# A minibinder against a Terrabacteria group methyltransferase

Target methyltransferase: MNNKILIRLYIPLIEEEYDIFIPINKRVGTIKQLLEKCISEQNDNGYVLAEDTNLYSKETGKVYDVQLLVKDTDLKNGSRVVLL

Starting binder: SVQERINALNKDINDRITDENILLLMLHKKGNKATISWVVEAESKKEAEKEDKKIEKEVAKIVKEHPGITEEMIKVKVKDGIAIISILITAEN

This is the structural model for those sequences.
Amino acid sequence: MNNKILIRLYIPLIEEEYDIFIPINKRVGTIKQLLEKCISEQNDNGYVLAEDTNLYSKETGKVYDVQLLVKDTDLKNGSRVVLL
Amino acid sequence: SVQERINALNKDINDRITDENILLLMLHKKGNKATISWVVEAESKKEAEKEDKKIEKEVAKIVKEHPGITEEMIKVKVKDGIAIISILITAEN
């Protein structure tokens, strides 16, 4: 509960949306790699896992810095995020 | 129904949300299908192509605690020190 937040992830390339509980004490880059692996496994291909993808805030358009811990960003329960 | 089957797993999902050993929990619902996935650390990376004992226990626990879930509904992928456990739920069952 207090170690995870719920975000909503949209991936334009495949037009899919996911509800994801992510840990607040892990780096954004680690989370991005984990969710990409899960999405690839669910979609029978790896096309969404391009090497140069970024996580963006849908609200601000800002790219999340992969070196920051999730808790050190503006990500919170209900955050809308785009993987592009 | 897919929703009734998801509701039956609701306690397990809630328990996993707070478990610090769960690195990620992903929910995807589309049409009459839903997938619940969670990511854990694998016990050993050196034999990534062998089954992980921790993961075998987790799968056995899921099947034991949720009679509507069979092993064939569960997909496990172990690679690079992590395991992805996915449960596919359909409206048919």

None of these binders was made or assayed, so every structure and binding effect described here is a prediction.

## The paired strands and their surroundings

The first candidate put glutamine in place of the binder's Lys77, and predicted binding was essentially unchanged. Both side chains rested against Glu41 on the target's helix, suggesting that a positive charge was dispensable at this fourth-strand position.

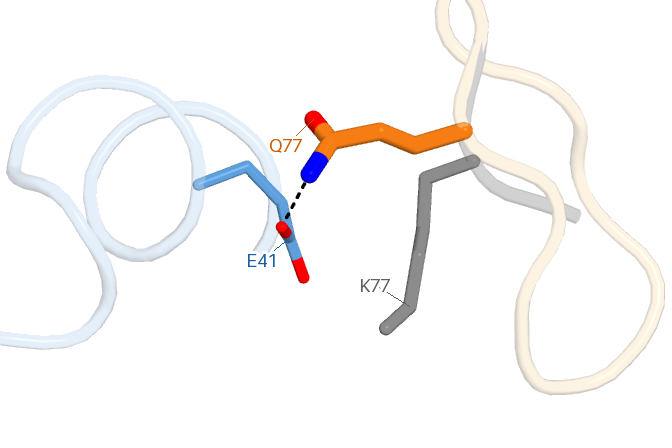
Glutamine (orange) in place of Lys77 (gray), with the target's Glu41 (blue). Dashes in these pictures mark polar contacts in a single prediction; the description keeps to bonds found in a majority of the models.

Histidine in place of Leu23, on the binder's first strand, brought a large predicted loss. Leucine had packed against the target's Leu34, whereas histidine only grazed its Pro23. The binder's Val39 picked up Leu34, but its loop residues Ile17 and Thr18 lost their contacts. A polar ring probably suited this hydrophobic patch poorly.

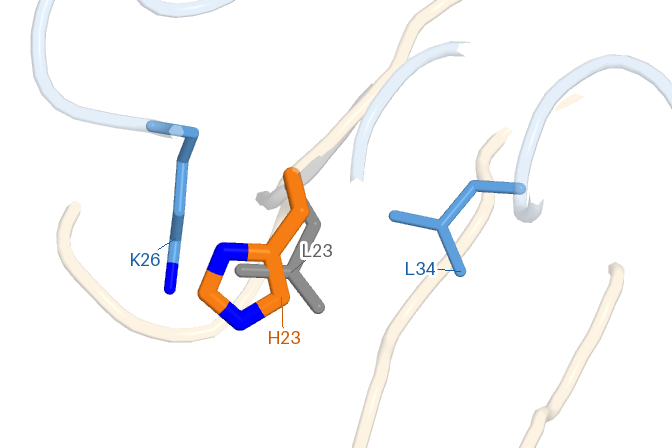
Histidine in place of Leu23, with the target's Lys26 and Leu34.

With proline in place of Arg16, in the binder's first helix, predicted affinity was lower. Both residues merely brushed the target's Lys4, but nearby contacts rearranged, and the binder's Thr18 lost its backbone hydrogen bond to the target's Asn3. Proline may have distorted the helix end and the following loop.

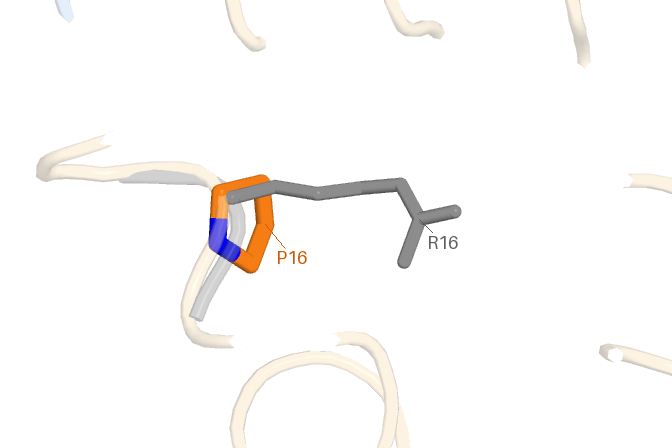
Proline in place of Arg16, with no target residue close enough to draw.

Methionine in place of Leu27 left predicted binding about the same. This first-strand position kept its backbone pairing with the target's Asp19, and added packing against the target's Asp19 and Phe21 brought no evident benefit.

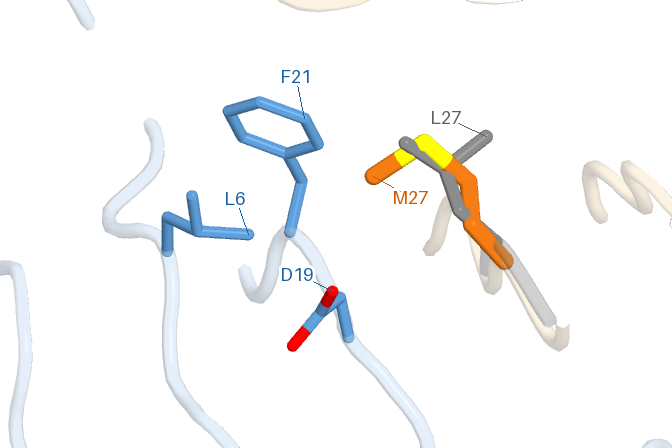
Methionine in place of Leu27, with the target's Leu6, Asp19 and Phe21.

The next candidate combined tyrosine in place of His28 with glutamine in place of Asn93, for a predicted gain. Like histidine, tyrosine hydrogen-bonded to the target's Glu16 and lay against its Tyr18. The larger ring also packed against Glu16, a contact the binder's Lys30 gave up. Position 93, at the binder's terminus, had no lasting target contact either way, but neither replacement could be credited alone. Both were carried forward in the best design so far.

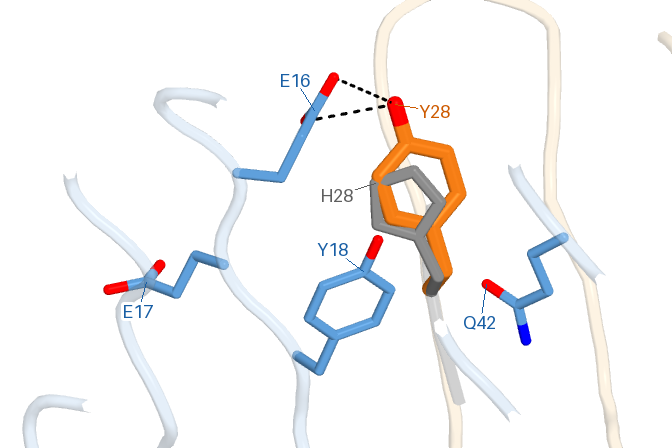
Tyrosine in place of His28, with the target's Glu16, Glu17, Tyr18 and Gln42.

## The binder's sheet, loops and first helix

Alanine in place of Ile87 improved predicted binding. Neither residue at this fifth-strand position made steady contact with the target, so the effect was presumably indirect, perhaps through how the binder's fold settled. The binder's Asn14 gained packing against the target's Phe21, and its Leu24 against the target's Ile22 and Ile31, while its Ile17 and Thr18 let go. This candidate became the best design so far.

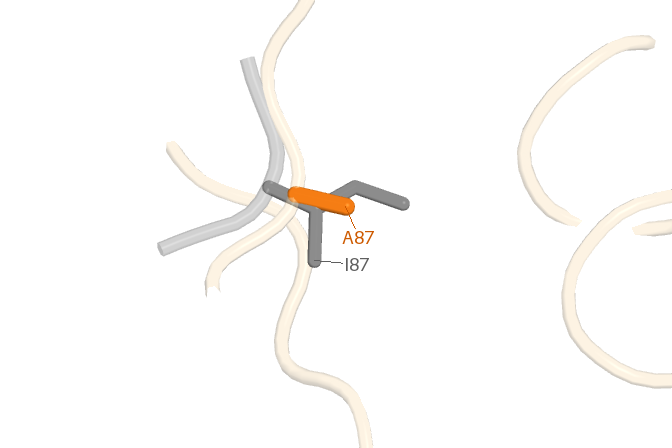
Alanine in place of Ile87, with no target residue close enough to draw.

Predicted affinity was much lower with tryptophan in place of Asp80. The aspartate, in a binder loop, had formed a salt bridge with the target's Lys37. Tryptophan instead leaned on the target's Cys38 and hydrogen-bonded to its Glu41. The binder shifted, and its Leu24 and Met26 lost part of their packing. Lost charge, added bulk or both could have been responsible.

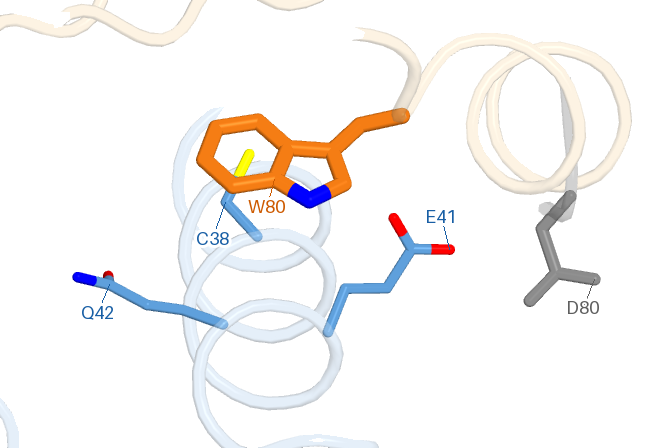
Tryptophan in place of Asp80, with the old binder laid onto the new pose beside the target's Cys38, Glu41 and Gln42.

Histidine in place of Asn14 made no appreciable difference to predicted binding. This helix position traded hydrogen bonds with the target's Asn2 for packing against its Lys4, while staying on its Phe21. A salt bridge from the binder's Lys29 to the target's Asp19 also disappeared.

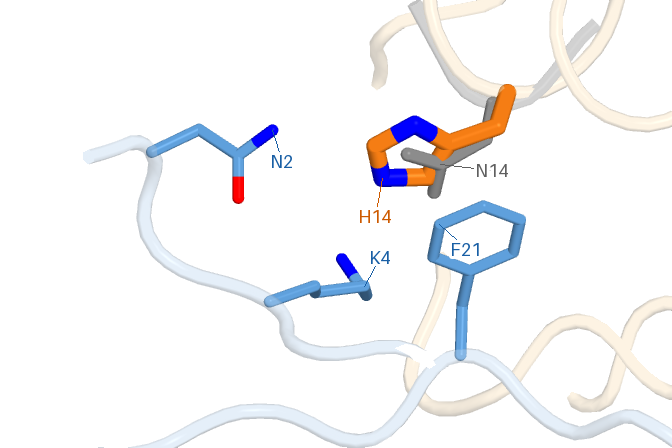
Histidine in place of Asn14, with the target's Asn2, Lys4 and Phe21.

With lysine in place of Arg16, predicted affinity held level. Neither residue kept a steady target contact. This tolerance fitted the idea that the earlier proline had acted through the backbone.

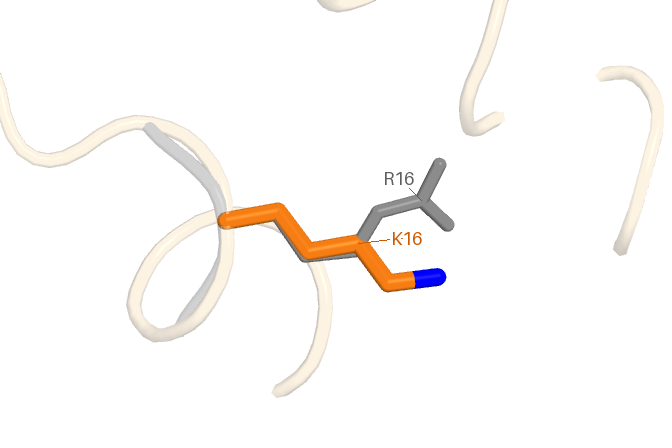
Lysine in place of Arg16, with no target residue close enough to draw.

Valine in place of Leu25, together with serine in place of Thr35, sharply reduced predicted binding. Valine preserved both backbone pairing and packing with the target's Phe21, and serine, like threonine, only skimmed its Gln42 from the second strand. The binder's Leu24, however, came away from the target's Ile22 and Ile31. That loosening may have explained the loss, which could not be assigned to either replacement.

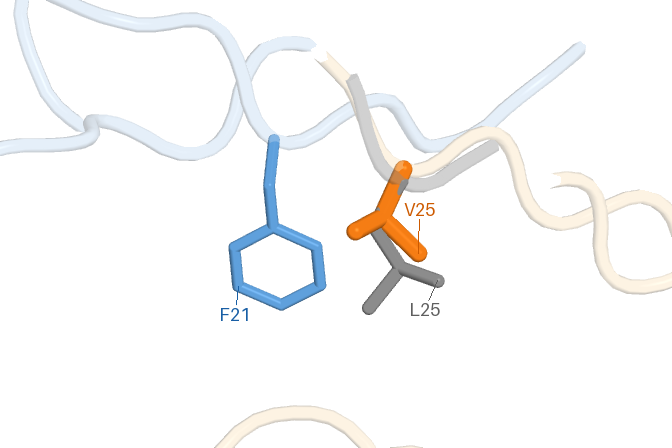
Valine in place of Leu25, with the target's Phe21.

Another candidate carried aspartate in place of Asn7 and threonine in place of Lys79, with predicted binding effectively unchanged. Asparagine had scarcely reached the target's Asp19, and aspartate now set a like charge near it. Threonine gave up a marginal contact with the target's Lys37. Both positions appeared peripheral.

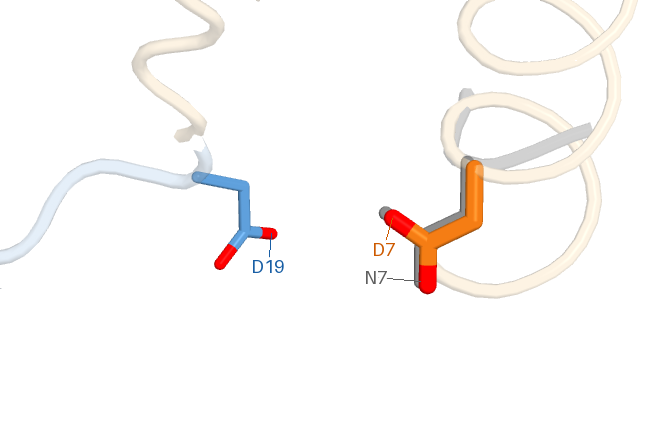
Aspartate in place of Asn7, with the target's Asp19.

## Around the target's Leu34

Methionine in place of Leu23 produced neither a clear predicted gain nor a loss. It retained leucine's contact with the target's Leu34 and also reached its Lys26, while the binder's Val39 joined in against Leu34. Set beside the histidine result, this suggested a preference for a nonpolar side chain here.

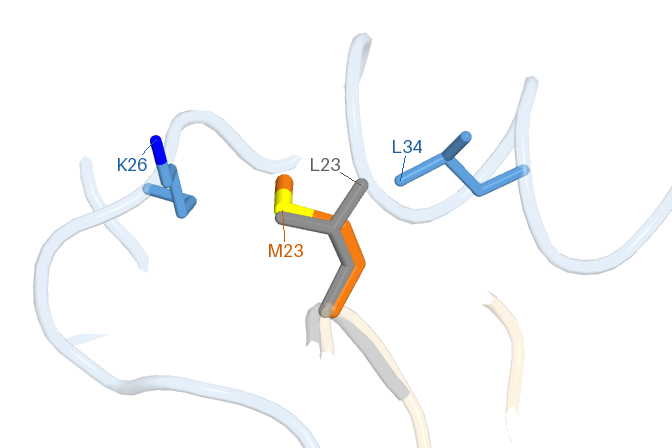
Methionine in place of Leu23, with the target's Lys26 and Leu34.

Leucine in place of Ile82 caused a large predicted loss. From the fifth strand, isoleucine had covered the target's Leu34 and Lys37. Leucine held only Leu34, and the binder's Leu24 lost touch with the target's Ile31. Since the two side chains are isomers, the position of the branch probably mattered.

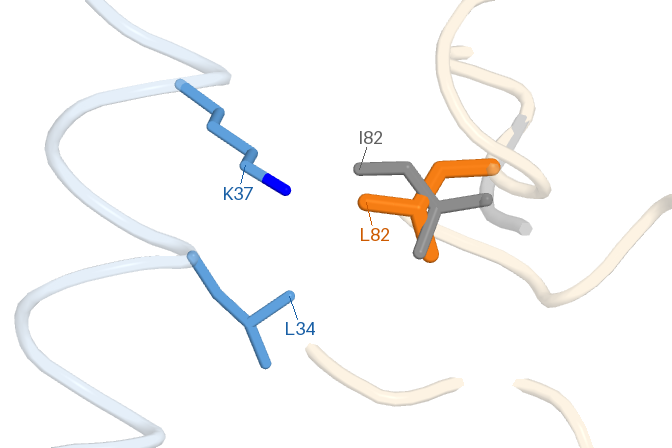
Leucine in place of Ile82, with the target's Leu34 and Lys37.

## Along the target's strand from Glu16 to Pro23

Predicted binding was much the same with asparagine in place of Tyr28. The smaller residue stopped packing against the target's Glu16 but still hydrogen-bonded to it. It also stayed against the target's Tyr18 and added a hydrogen bond to its Glu17 backbone, so an aromatic ring seemed unnecessary.

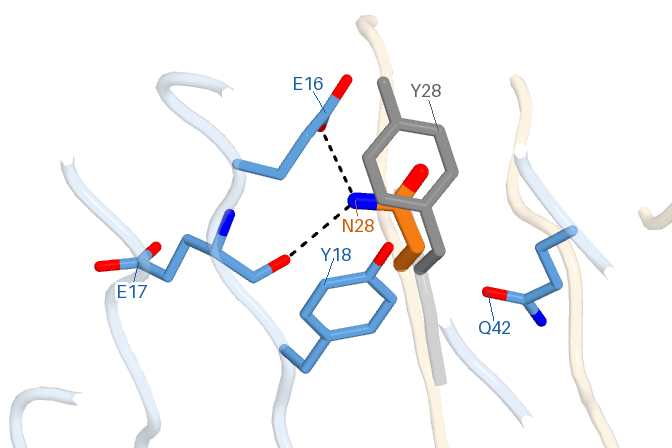
Asparagine in place of Tyr28, with the target's Glu16, Glu17, Tyr18 and Gln42.

Glycine in place of Lys11 hardly moved predicted affinity. Both residues made only glancing contact with the target's Phe21, and glycine's usual tendency to weaken a helix carried no visible cost.

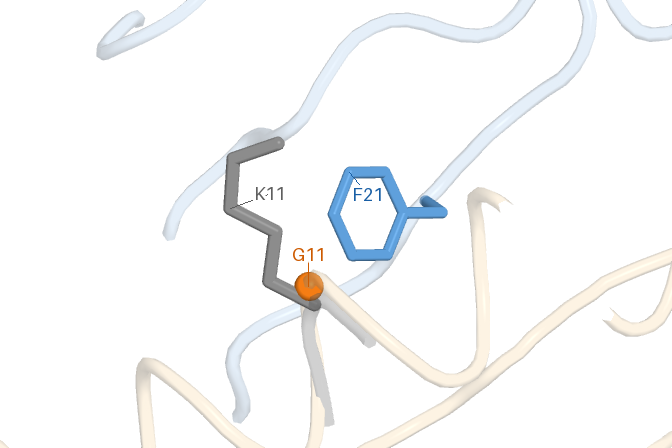
Glycine in place of Lys11, with the target's Phe21.

With glutamate in place of Lys29, predicted binding stayed about level. Lysine had formed a salt bridge with the target's Asp19 while sitting near its positively charged Arg8. Glutamate made no lasting contact, so losing an attraction and a repulsion together may have balanced out.

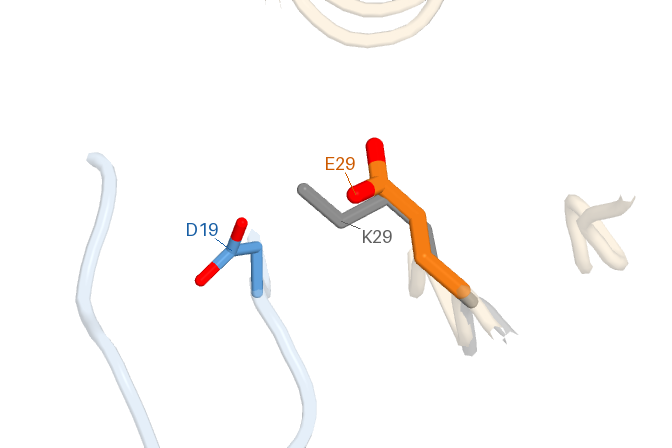
Glutamate in place of Lys29, with the target's Asp19.

Lysine in place of Leu24 greatly reduced predicted binding. Leucine had nestled among the target's Ile22, Ile31, Leu34 and Leu35, between strand and helix. Lysine lay instead near the like charge of the target's Lys4, and the binder shifted so that position 24 took over from Leu25 in pairing with the target's Phe21 backbone. The hydrophobic pocket apparently could not accommodate a charge.

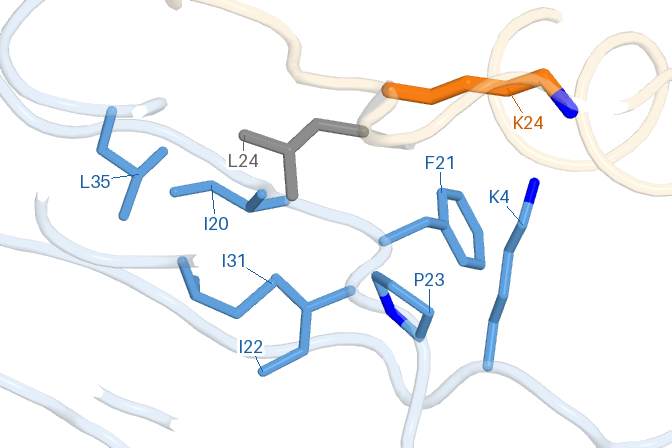
Lysine in place of Leu24, with the target's Lys4, Ile20, Phe21, Ile22, Pro23, Ile31 and Leu35.

Histidine in place of Tyr28 restored the starting residue and left predicted affinity nearly unchanged. It kept the hydrogen bond to the target's Glu16 and the contact with its Tyr18, although packing against Glu16 and the binder's Lys29 salt bridge were lost. Tyrosine thus showed no clear advantage in this background, leaving the earlier paired gain unexplained.

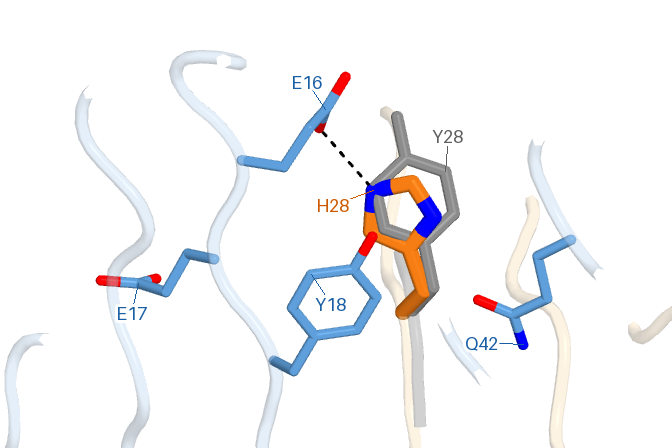
Histidine in place of Tyr28, with the target's Glu16, Glu17, Tyr18 and Gln42.

Arginine in place of Leu27, combined with glutamate in place of Thr35, gave a predicted loss. Leucine's backbone pairing and packing with the target's Asp19 gave way to a salt bridge with its Glu16 and hydrogen bonds to its Tyr18, Asn43 and Gln42 backbone. Position 35 still only brushed Gln42. The binder moved, pulling its Leu24 off the target's Ile22, Ile31 and Leu34. New polar contacts seemingly failed to make up for this, though the two replacements' effects could not be separated.

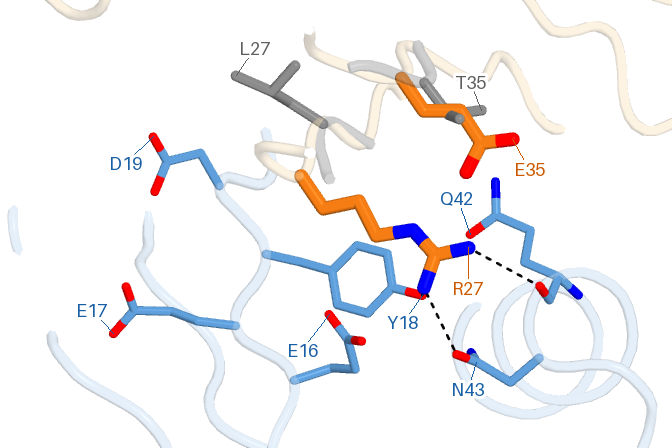
Arginine in place of Leu27 and glutamate in place of Thr35, with the target's Glu16 through Asp19, Gln42 and Asn43.

## The whole interface

The best design overall carried tyrosine in place of His28, alanine in place of Ile87 and glutamine in place of Asn93. Its predicted affinity was much higher than the starting binder's, and its interface was modelled with confidence.

Final binder: SVQERINALNKDINDRITDENILLLMLYKKGNKATISWVVEAESKKEAEKEDKKIEKEVAKIVKEHPGITEEMIKVKVKDGIAIISALITAEQ

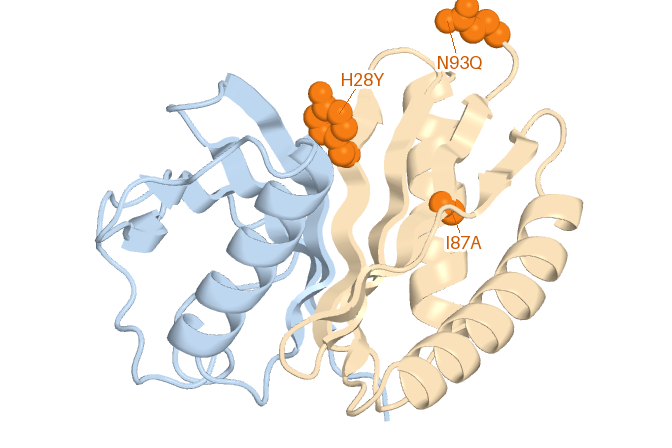
The final complex, with the target pale blue, the binder pale orange and the side chains that differ from the start as orange spheres.

The predictions favored a binder strand paired with the target's Phe21 and Asp19 through the backbone at positions 25 and 27. Alongside it, nonpolar side chains filled the space between the target's strand and helix. The binder's Leu24 sat in the pocket around the target's Ile31, and its Met26, never varied, met the target's Tyr18, Ile20, Leu35, Cys38 and Ile39.

Against the target's helix, they favored leucine or methionine at binder position 23, isoleucine at 82 and aspartate at 80, opposite the target's Lys37. Position 28 accepted tyrosine, histidine or asparagine, each able to hydrogen-bond to the target's Glu16 while touching its Tyr18. Away from the interface, alanine was preferred to isoleucine at 87.

The predictions argued against lysine at 24, histidine at 23, tryptophan at 80, leucine at 82 and proline at 16, and against the pairs Val25 with Ser35 and Arg27 with Glu35. Most of the large predicted losses loosened the packing at binder position 24, making it the first contact to protect.